Changing an antibody against the antitoxin HipB

The target is the antitoxin HipB from Eubacteriales: MTLENALAVTLKNRRIKCGLSQEDLARKCNIDRTYISMIECQKRNPTLNIIFKICKSLDIKTSDFILNIEKAMEDS

The starting binder is an antibody Fv, numbered sequentially along each chain: VH: QVQLVQSGAEVKKPGSSVKVSCKASGYTFNDHWINWVRQAPGQGLEWMGRVQYLLRDIDYAEKFKKRVTITADKSTSTAYMELSSLRSEDTAVYYCARDADDDPYLEYWGQGTLVTVSS VL: EIVLTQSPDFQSVTPKEKVTITCSANSAINNLYWYQQKPDQSPKLWVHGVSNLASGVPSRFSGSGSGTDFTLTINSLEAEDAATYYCHHQGRLTRTFGGGTKVEIK

Computed backbone of the complex, before any changes:
């Protein structure tokens, strides 16, 4: 799968695991809900700074989040 | 359209194991969690656990984690729940369910599988 | 772990009268969902985000509450509303259901 697809799937599934709606995550990160929705729909590529903010809110090390993205791309 | 189709009803003896299947269609199986929920006759719903194949992630409810094994098979788009050391109080309808995309509620449910444990 | 306690377990109510179902958590939670289940059917989402009705849910239903105390209300009971209602919390590590409240037409 593409990087955009792997990011979208990894983000969505980690957010769901944490019990957060897109709106809940957006509030926790201080990011627009539409921005979260666009990442999960493969319509926006976030900056590294945004990825770090999201990972902090999801209680996951950014390196582990990126590892999950890489694993998703390999198993496509 | 998203569809979850479960294996048929089973009758089991105490001490044995049961493995219930849940075949998914209408979406990309790898992209979503599959949850297992059971309901004893006349009683409430109990969440048992979930699996995400792509992330290699499995969560078990504390009550069940010593006896339940949840797995998934990408090639058949099928999730499995195996419950071992069955007791009469394990008699229940077992459901698989998938979360909605934007909110973590269980939107799509299988038809349920009745497992009866009797001596 | 979060434990959800529903009250009452059972309620028999005259048509057109008000039904009140409560769900209490053992510690504060930030999300609560309600499911409706009719006999021999899978549960259906009824309310999400404490107070938002799912698609197709009649406006006679409302959800409210915060912290540890939550309520599902039917302001004028219809025959089709006879069902069992479950509250549900999606936590970080666990998903829990309340014990359910069976509502019948008197």
């Amino acid at each position: 799968m593409t990087l955009e697809n792997a990011l979208a799937v990894t983000l969505k599934n980690r957010r769901i695991k944490c019990g957060l709606s897109q709106e809940d995550l957006a509030r926790k990160c201080n990011i627009d809900r539409t921005y979260i929705s666009m990442i999960e729909c493969q319509k926006r590529n976030p900056t590294l700074n945004i990825i770090f903010k999201i990972c902090k809110s999801l209680d996951i090390k950014t390196s582990d989040f990126i590892l999950n993205i890489e694993k998703a791309m390999e198993d496509s | 359209q998203v569809q979850l189709v479960q294996s048929g009803a089973e009758v089991k003896k105490p001490g044995s194991s049961v493995k219930v299947s849940c075949k998914a269609s209408g979406y990309t199986f790898n992209d979503h969690w599959i949850n297992w929920v059971r309901q004893a006759p006349g009683q409430g719903l109990e969440w048992m656990g979930r699996v995400q194949y792509l992330l290699r992630d499995i969560d078990y409810a504390e009550k069940f984690k010593k006896r339940v094994t949840i797995t998934a098979d990408k090639s058949t788009s099928t999730a499995y729940m195996e419950l071992s050391s069955l007791r009469s109080e394990d008699t229940a309808v077992y459901y698989c369910a998938r979360d909605a995309d934007d909110d973590p509620y269980l939107e799509y449910w299988g038809q349920g599988t009745l497992v009866t444990v009797s001596s | 772990e979060i434990v959800l306690t529903q009250s009452p377990d059972f309620q028999s109510v005259t048509p057109k009268e008000k039904v009140t179902i409560t769900c209490s958590a053992n510690s504060a939670i930030n999300n609560l969902y309600w499911y409706q289940q009719k006999p021999d059917q899978s549960p259906k989402l009824w309310v999400h985000g404490v107070s938002n009705l799912a698609s197709g849910v009649p406006s006679r239903f409302s959800g409210s509450g915060s912290g540890t105390d939550f309520t599902l209300t039917i302001n004028s009971l219809e025959a089709e509303d006879a069902a069992t209602y479950y509250c549900h919390h999606q936590g970080r590590l666990t998903r829990t259901f309340g014990g359910g409240t069976k509502v019948e037409i008197k």

The site centres on the target's helical stretch from V9 to C18 and the turn after it. It offers positive charges at K12 and K17, a polar N13, and nonpolar surface at V9, I16 and nearby A72. All structures and outcomes here come from computation, and none from laboratory measurement. Each mutant is built on and compared with the best design so far, called the reference.

1. What happens with heavy-chain W33T/P104Q and light-chain G91Y? W33 lies against target N13, I16 and K17, P104 covers I16 and G19 through S21, and G91 grazes the site. Computed binding goes down. T33 hardly reaches N13, Q104 covers less of the turn, and Y91 finds no lasting partner, so lost packing is a likely cause.

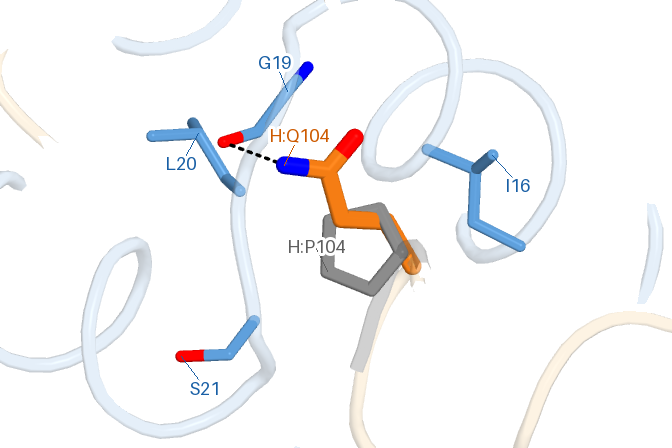
Heavy-chain P104Q beside target I16, G19, L20 and S21, with the old side chain gray, the new one orange and the target blue. Throughout, dashed lines are the polar contacts of just the one model drawn; the text counts only contacts that most of the models share.

2. How does heavy-chain H32F/L55I/D101G fare? H32 hydrogen-bonds to target K12, D101 forms a salt bridge with it, and L55 rests on N13 and N68. The mutant is predicted to bind far worse. No reliable pose emerges, so contacts cannot explain this, though neither phenylalanine nor glycine offers K12 a polar side chain.

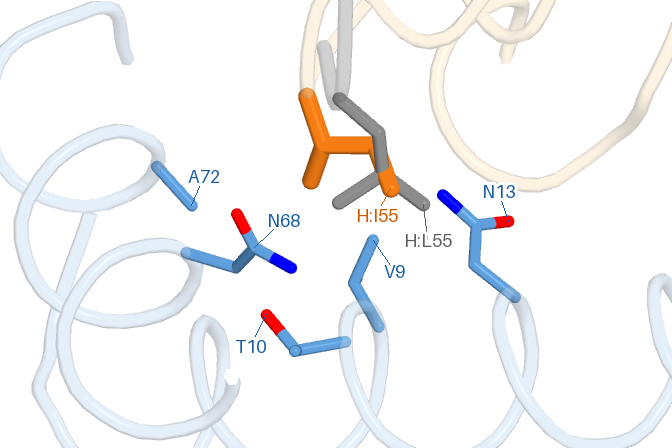
Heavy-chain L55I near target N13 and N68.

3. What about heavy-chain L54I/A100M/D102N? L54 touches target M1, V9, A72 and D75, A100 brushes I16, and D102 pairs backbones with Q22. Predicted affinity falls sharply. N102 adds hydrogen bonds and M100 adds nothing, while I54 keeps only M1. Isoleucine's earlier branching may fit this nonpolar patch poorly.

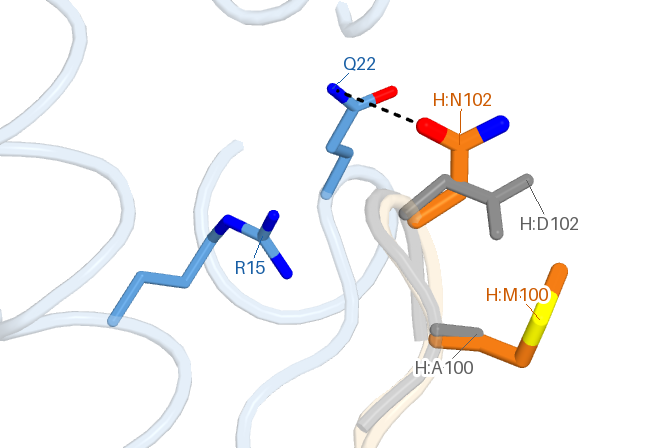
Heavy-chain D102N and A100M with target R15 and Q22.

4. Where does heavy-chain R50Y/Q52N/D99E lead? R50 hydrogen-bonds to the target's K17 backbone, Q52 leans on N13, and D99 on I16. This mutant is expected to be a much weaker binder. N52 gains a hydrogen bond to N13 and E99 stays on I16, but Y50 scarcely meets K17, which may be the main cost.

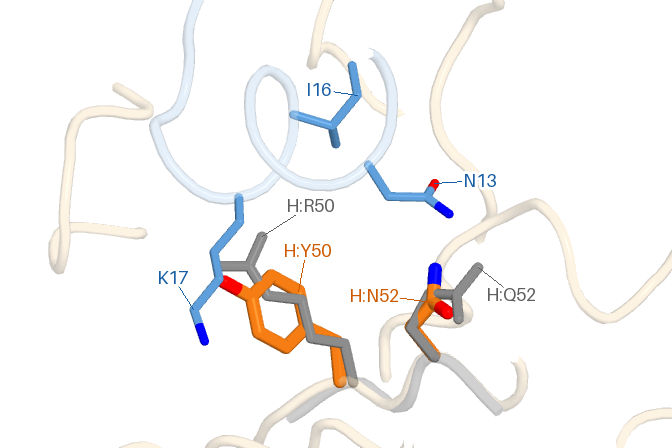
Heavy-chain R50Y and Q52N with target N13, I16 and K17.

5. What does heavy-chain Q52N do alongside light-chain L93Y? Q52 rests on target N13, and L93 has no lasting contact. Computed binding goes up, and both changes enter the reference. The shorter amide of N52 hydrogen-bonds to N13, while the Y93 ring lies against K17. Either could account for the gain.

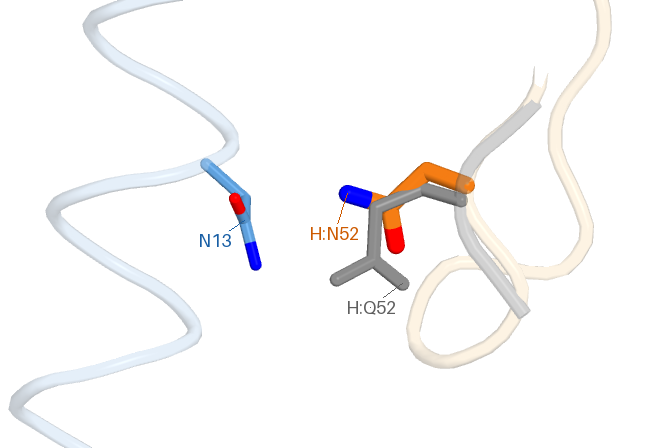
Heavy-chain Q52N beside target N13.

6. What comes of heavy-chain L55N/D59E? L55 sits on target N13 and N68, and the binder's D59 forms a salt bridge with K17. Predicted affinity falls a long way. E59 keeps that bridge, but polar N55 leaves N68 and only skims N13, suggesting that leucine's packing matters.

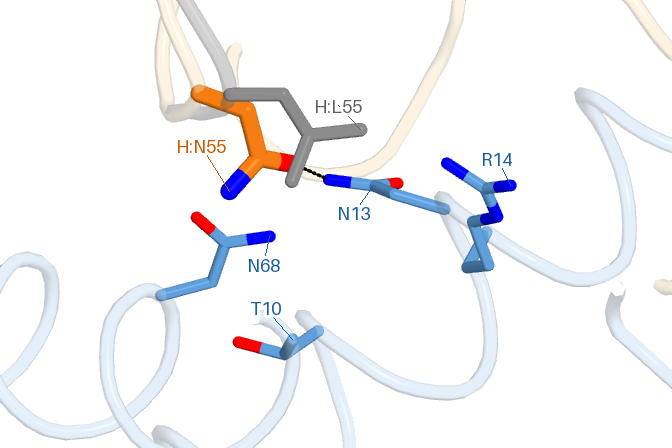
Heavy-chain L55N near target N13 and N68.

7. How does heavy-chain R50Y do with light-chain Q90S? R50 hydrogen-bonds to the target's K17 backbone despite their like charges, while Q90 bonds to the I16 backbone and touches G19. The mutant is predicted to bind worse. Y50 reaches N13 and K17, and little S90 only brushes G19. Giving up those backbone bonds may outweigh removing the repulsion.

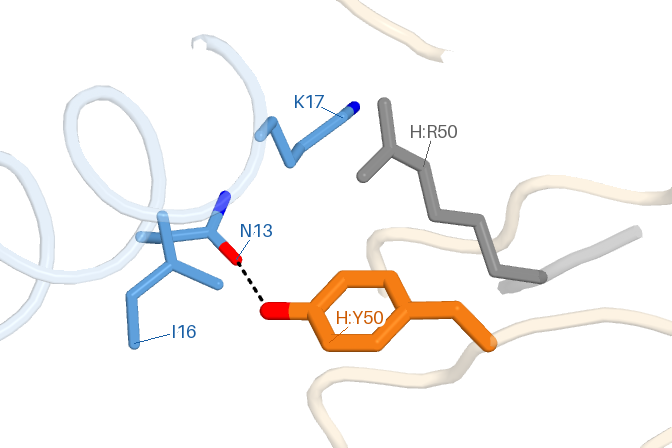
Heavy-chain R50Y with target N13, I16 and K17.

8. What follows from heavy-chain L55Y/D59R? L55 contacts target N13 and N68, and the binder's D59 pairs with K17. Computed binding goes down steeply. Y55 keeps those contacts and adds a hydrogen bond to T10, but R59 has no steady partner. A positive charge in place of an acid probably suits K17 badly.

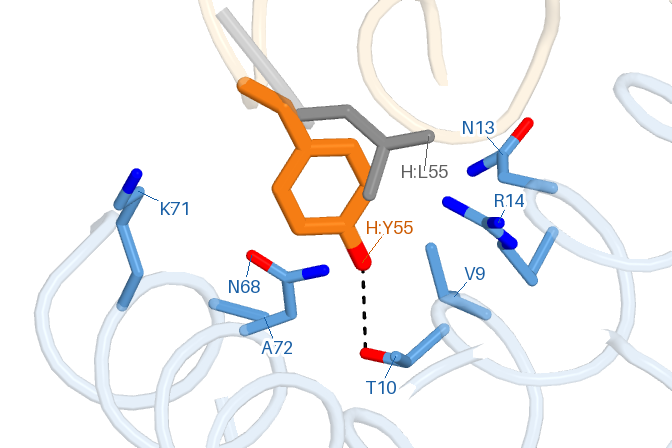
Heavy-chain L55Y with target T10, N13 and N68.

9. What is the effect of heavy-chain D101L/D102Q? D101 forms a salt bridge with target K12, both residues use their backbones to bond to R15, and D102 also holds Q22. A much weaker binder is expected. The backbone bonds survive, but L101 leaves K12. Removing negative charge beside a basic surface is a plausible cause.

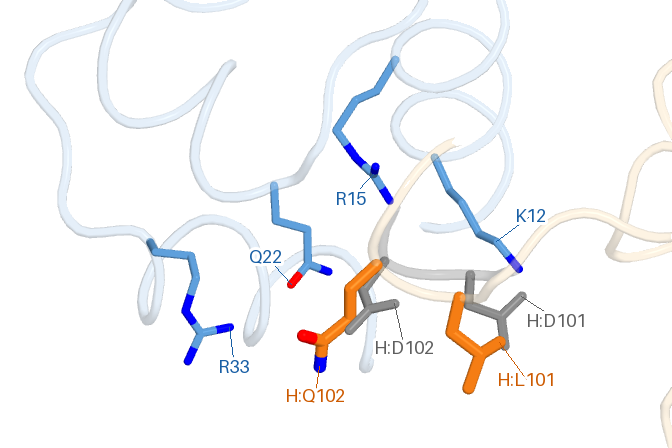
Heavy-chain D101L and D102Q with target K12, R15 and Q22.

10. How does heavy-chain L54F/D59L turn out? L54 lies on target V9 and A72, and the binder's D59 pairs with K17. Predicted affinity falls heavily. The pose shifts and neither new residue holds a contact. The ring may be too bulky for its patch, and leucine cannot form the salt bridge.

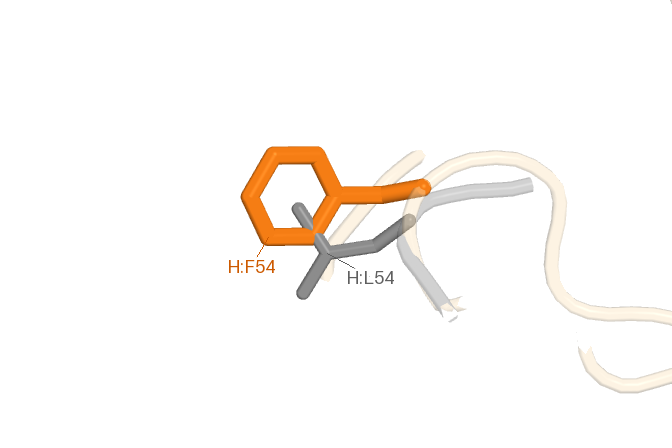
Heavy-chain L54F, with the old binder laid onto the new pose and no target residue close enough to draw.

11. What about heavy-chain N52Y/D99L? N52 hydrogen-bonds to target N13, and D99 touches I16. The mutant is predicted to bind far worse. Both replacements still touch their partners, but position 52 loses its hydrogen bond, and heavy-chain D31 and W33 lose theirs to N13. Tyrosine may crowd this polar cluster.

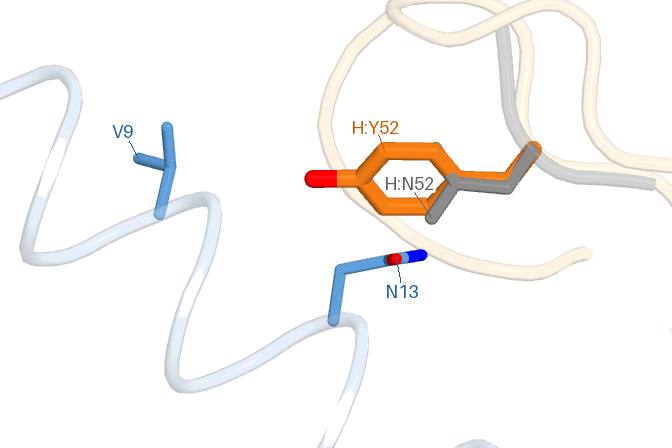
Heavy-chain N52Y with target V9 and N13.

12. Where does heavy-chain H32I/L54I/D102T take the design? H32 bonds to target K12, L54 covers V9 and A72, and D102 holds R15 and Q22. Computed binding goes far down. I32 only grazes K12, I54 loses A72, and T102 loses Q22. Heavy-chain D101 also releases its salt bridge, so the damage is probably shared.

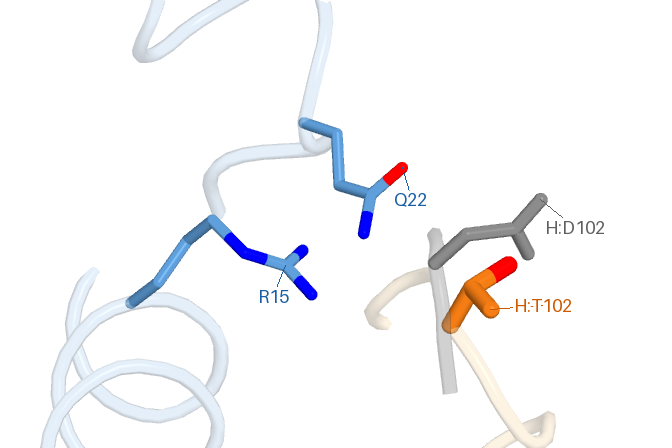
Heavy-chain D102T with target R15 and Q22.

13. What happens with heavy-chain L55H/D103Y and light-chain Q90H? L55 rests on target N13 and N68, D103 on S21, and Q90 meets I16 and G19. Predicted affinity falls markedly. H55 gains hydrogen bonds to T10 and N68 but leaves N13, and Y103 stays on S21. Both H90 and heavy-chain P104 lose I16, which may outweigh the new bonds.

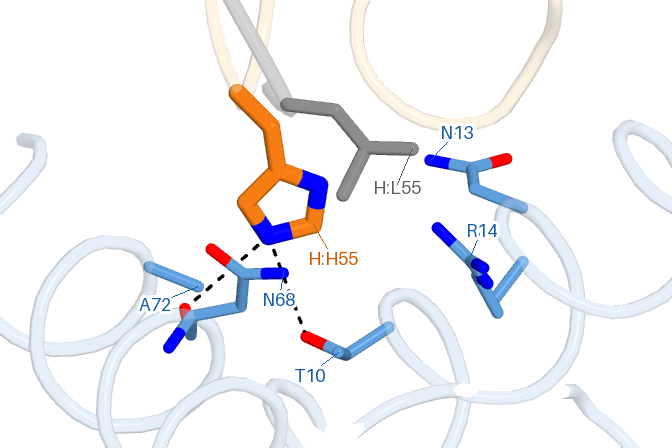
Heavy-chain L55H with target T10, N13 and N68.

14. How does heavy-chain D31N/A100D fare? D31 touches target V9 and bonds to N13 through its backbone, while A100 brushes I16. The mutant is expected to be a far weaker binder. N31 keeps V9 and moves its backbone bond to K12, D100 finds no partner, and heavy-chain H32 and W33 lose hydrogen bonds. An unpaired charge in an already acidic loop may be responsible.

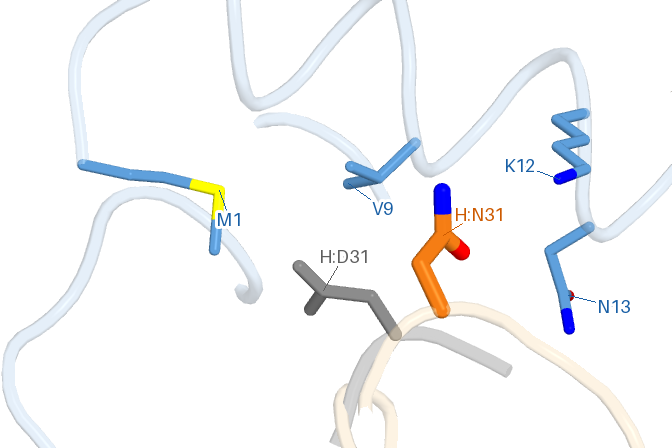
Heavy-chain D31N with target V9, K12 and N13.

15. What comes of heavy-chain D57M/P104V? D57 forms a salt bridge with target K17, and P104 covers I16 and the turn beyond. Computed binding goes down drastically. The pose is too uncertain to read contacts from, but methionine lacks the charge and valine lacks proline's hold on loop shape.

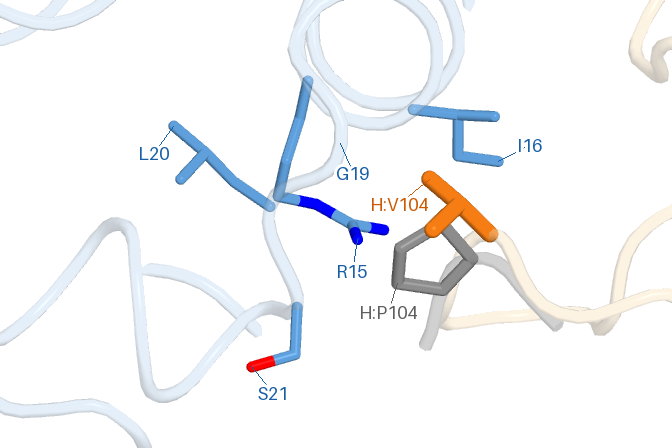
Heavy-chain P104V, laid onto the reference pose, with target I16, G19, L20 and S21.

16. What does heavy-chain R50P/L54I do? R50 reaches the target's K17 backbone, and L54 spans V9 and A72. The mutant is predicted to bind much worse. P50 makes no lasting contact, and I54 keeps only A72. Proline cannot donate arginine's hydrogen bond and may also distort the strand.

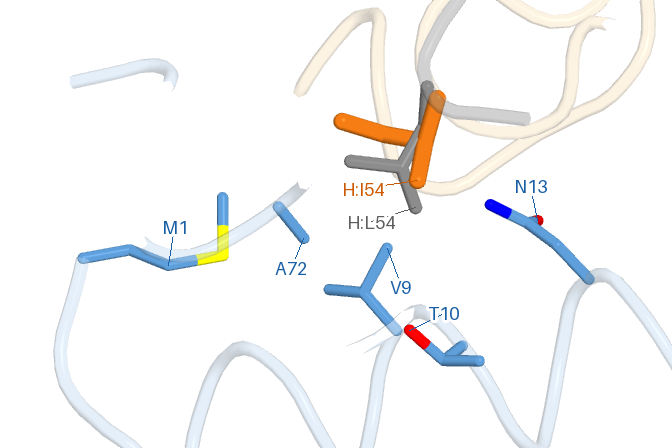
Heavy-chain L54I with target V9 and A72.

17. How does heavy-chain D31N do with light-chain R92L? D31 meets target V9 and N13, while R92 touches C18 and bonds to the L58 backbone. Predicted affinity rises, and the reference takes both changes. N31 adds a backbone bond to K12, L92 nestles against target K17, C18 and D59, and light-chain Y93 bonds to that D59, although heavy-chain D101 loses its salt bridge. Leucine may suit this lysine's surroundings better than another positive charge. The result also casts suspicion on A100D in mutant 14.

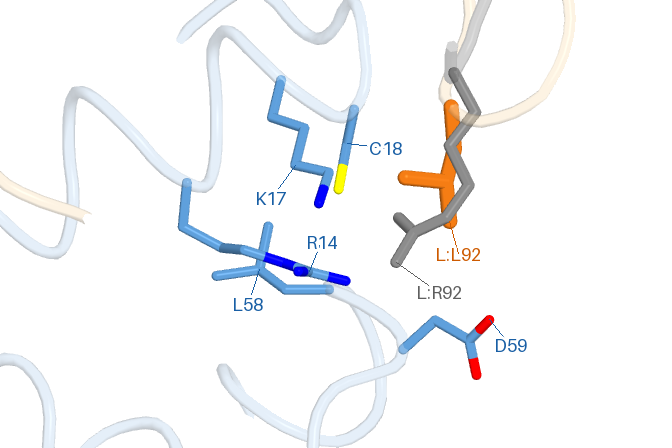
Light-chain R92L with target K17, C18, L58 and D59.

18. What is the effect of heavy-chain H32Y/D99P and light-chain G91T? H32 now only grazes target K12 and N13, D99 touches I16, and G91 skims K17 through G19. Computed binding goes up, and all three changes are kept. Y32 lies against K12 and hydrogen-bonds to it, and heavy-chain D101 regains its salt bridge there. P99 and T91 keep their predecessors' contacts. A firmer hold on K12 may explain the gain, perhaps helped by proline stiffening the loop.

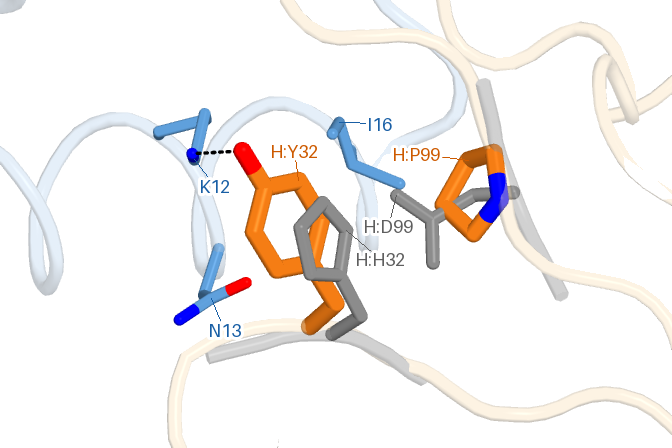
Heavy-chain H32Y and D99P with target K12, N13 and I16.

Mutant 18 is the best design overall, with a confidently modelled interface and far stronger predicted binding than the start. It carries heavy-chain D31N/H32Y/Q52N/D99P and light-chain G91T/R92L/L93Y: VH: QVQLVQSGAEVKKPGSSVKVSCKASGYTFNNYWINWVRQAPGQGLEWMGRVNYLLRDIDYAEKFKKRVTITADKSTSTAYMELSSLRSEDTAVYYCARPADDDPYLEYWGQGTLVTVSS VL: EIVLTQSPDFQSVTPKEKVTITCSANSAINNLYWYQQKPDQSPKLWVHGVSNLASGVPSRFSGSGSGTDFTLTINSLEAEDAATYYCHHQTLYTRTFGGGTKVEIK

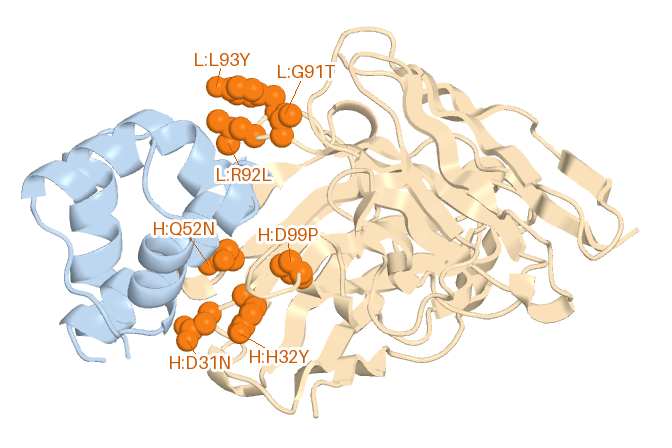
The final complex, target pale blue and binder pale orange, with side chains that differ from the start as orange spheres.

What does this target want? Since changes always came in groups, the lessons for single positions are inferences. The predictions favor surrounding target K17 with heavy-chain acids D57 and D59, with R50 bonding to its backbone and light-chain L92 packed alongside. At target K12 they favor a hydrogen-bonding ring and an acid, heavy-chain Y32 and D101, and at N13 a small amide, heavy-chain N52.

For packing, they favor heavy-chain W33 and prolines 99 and 104 around target I16, and leucines 54 and 55 against V9, A72 and N68. At the edges, heavy-chain D102 pairs with target Q22 and R33, and light-chain Y93 with target D59.

The predictions argue against stripping the acids that face the lysines, replacing heavy-chain R50 or either of those leucines, and crowding N13 with a large ring at heavy-chain position 52. Extra hydrogen bonds often fail to make up for lost packing or charge pairing.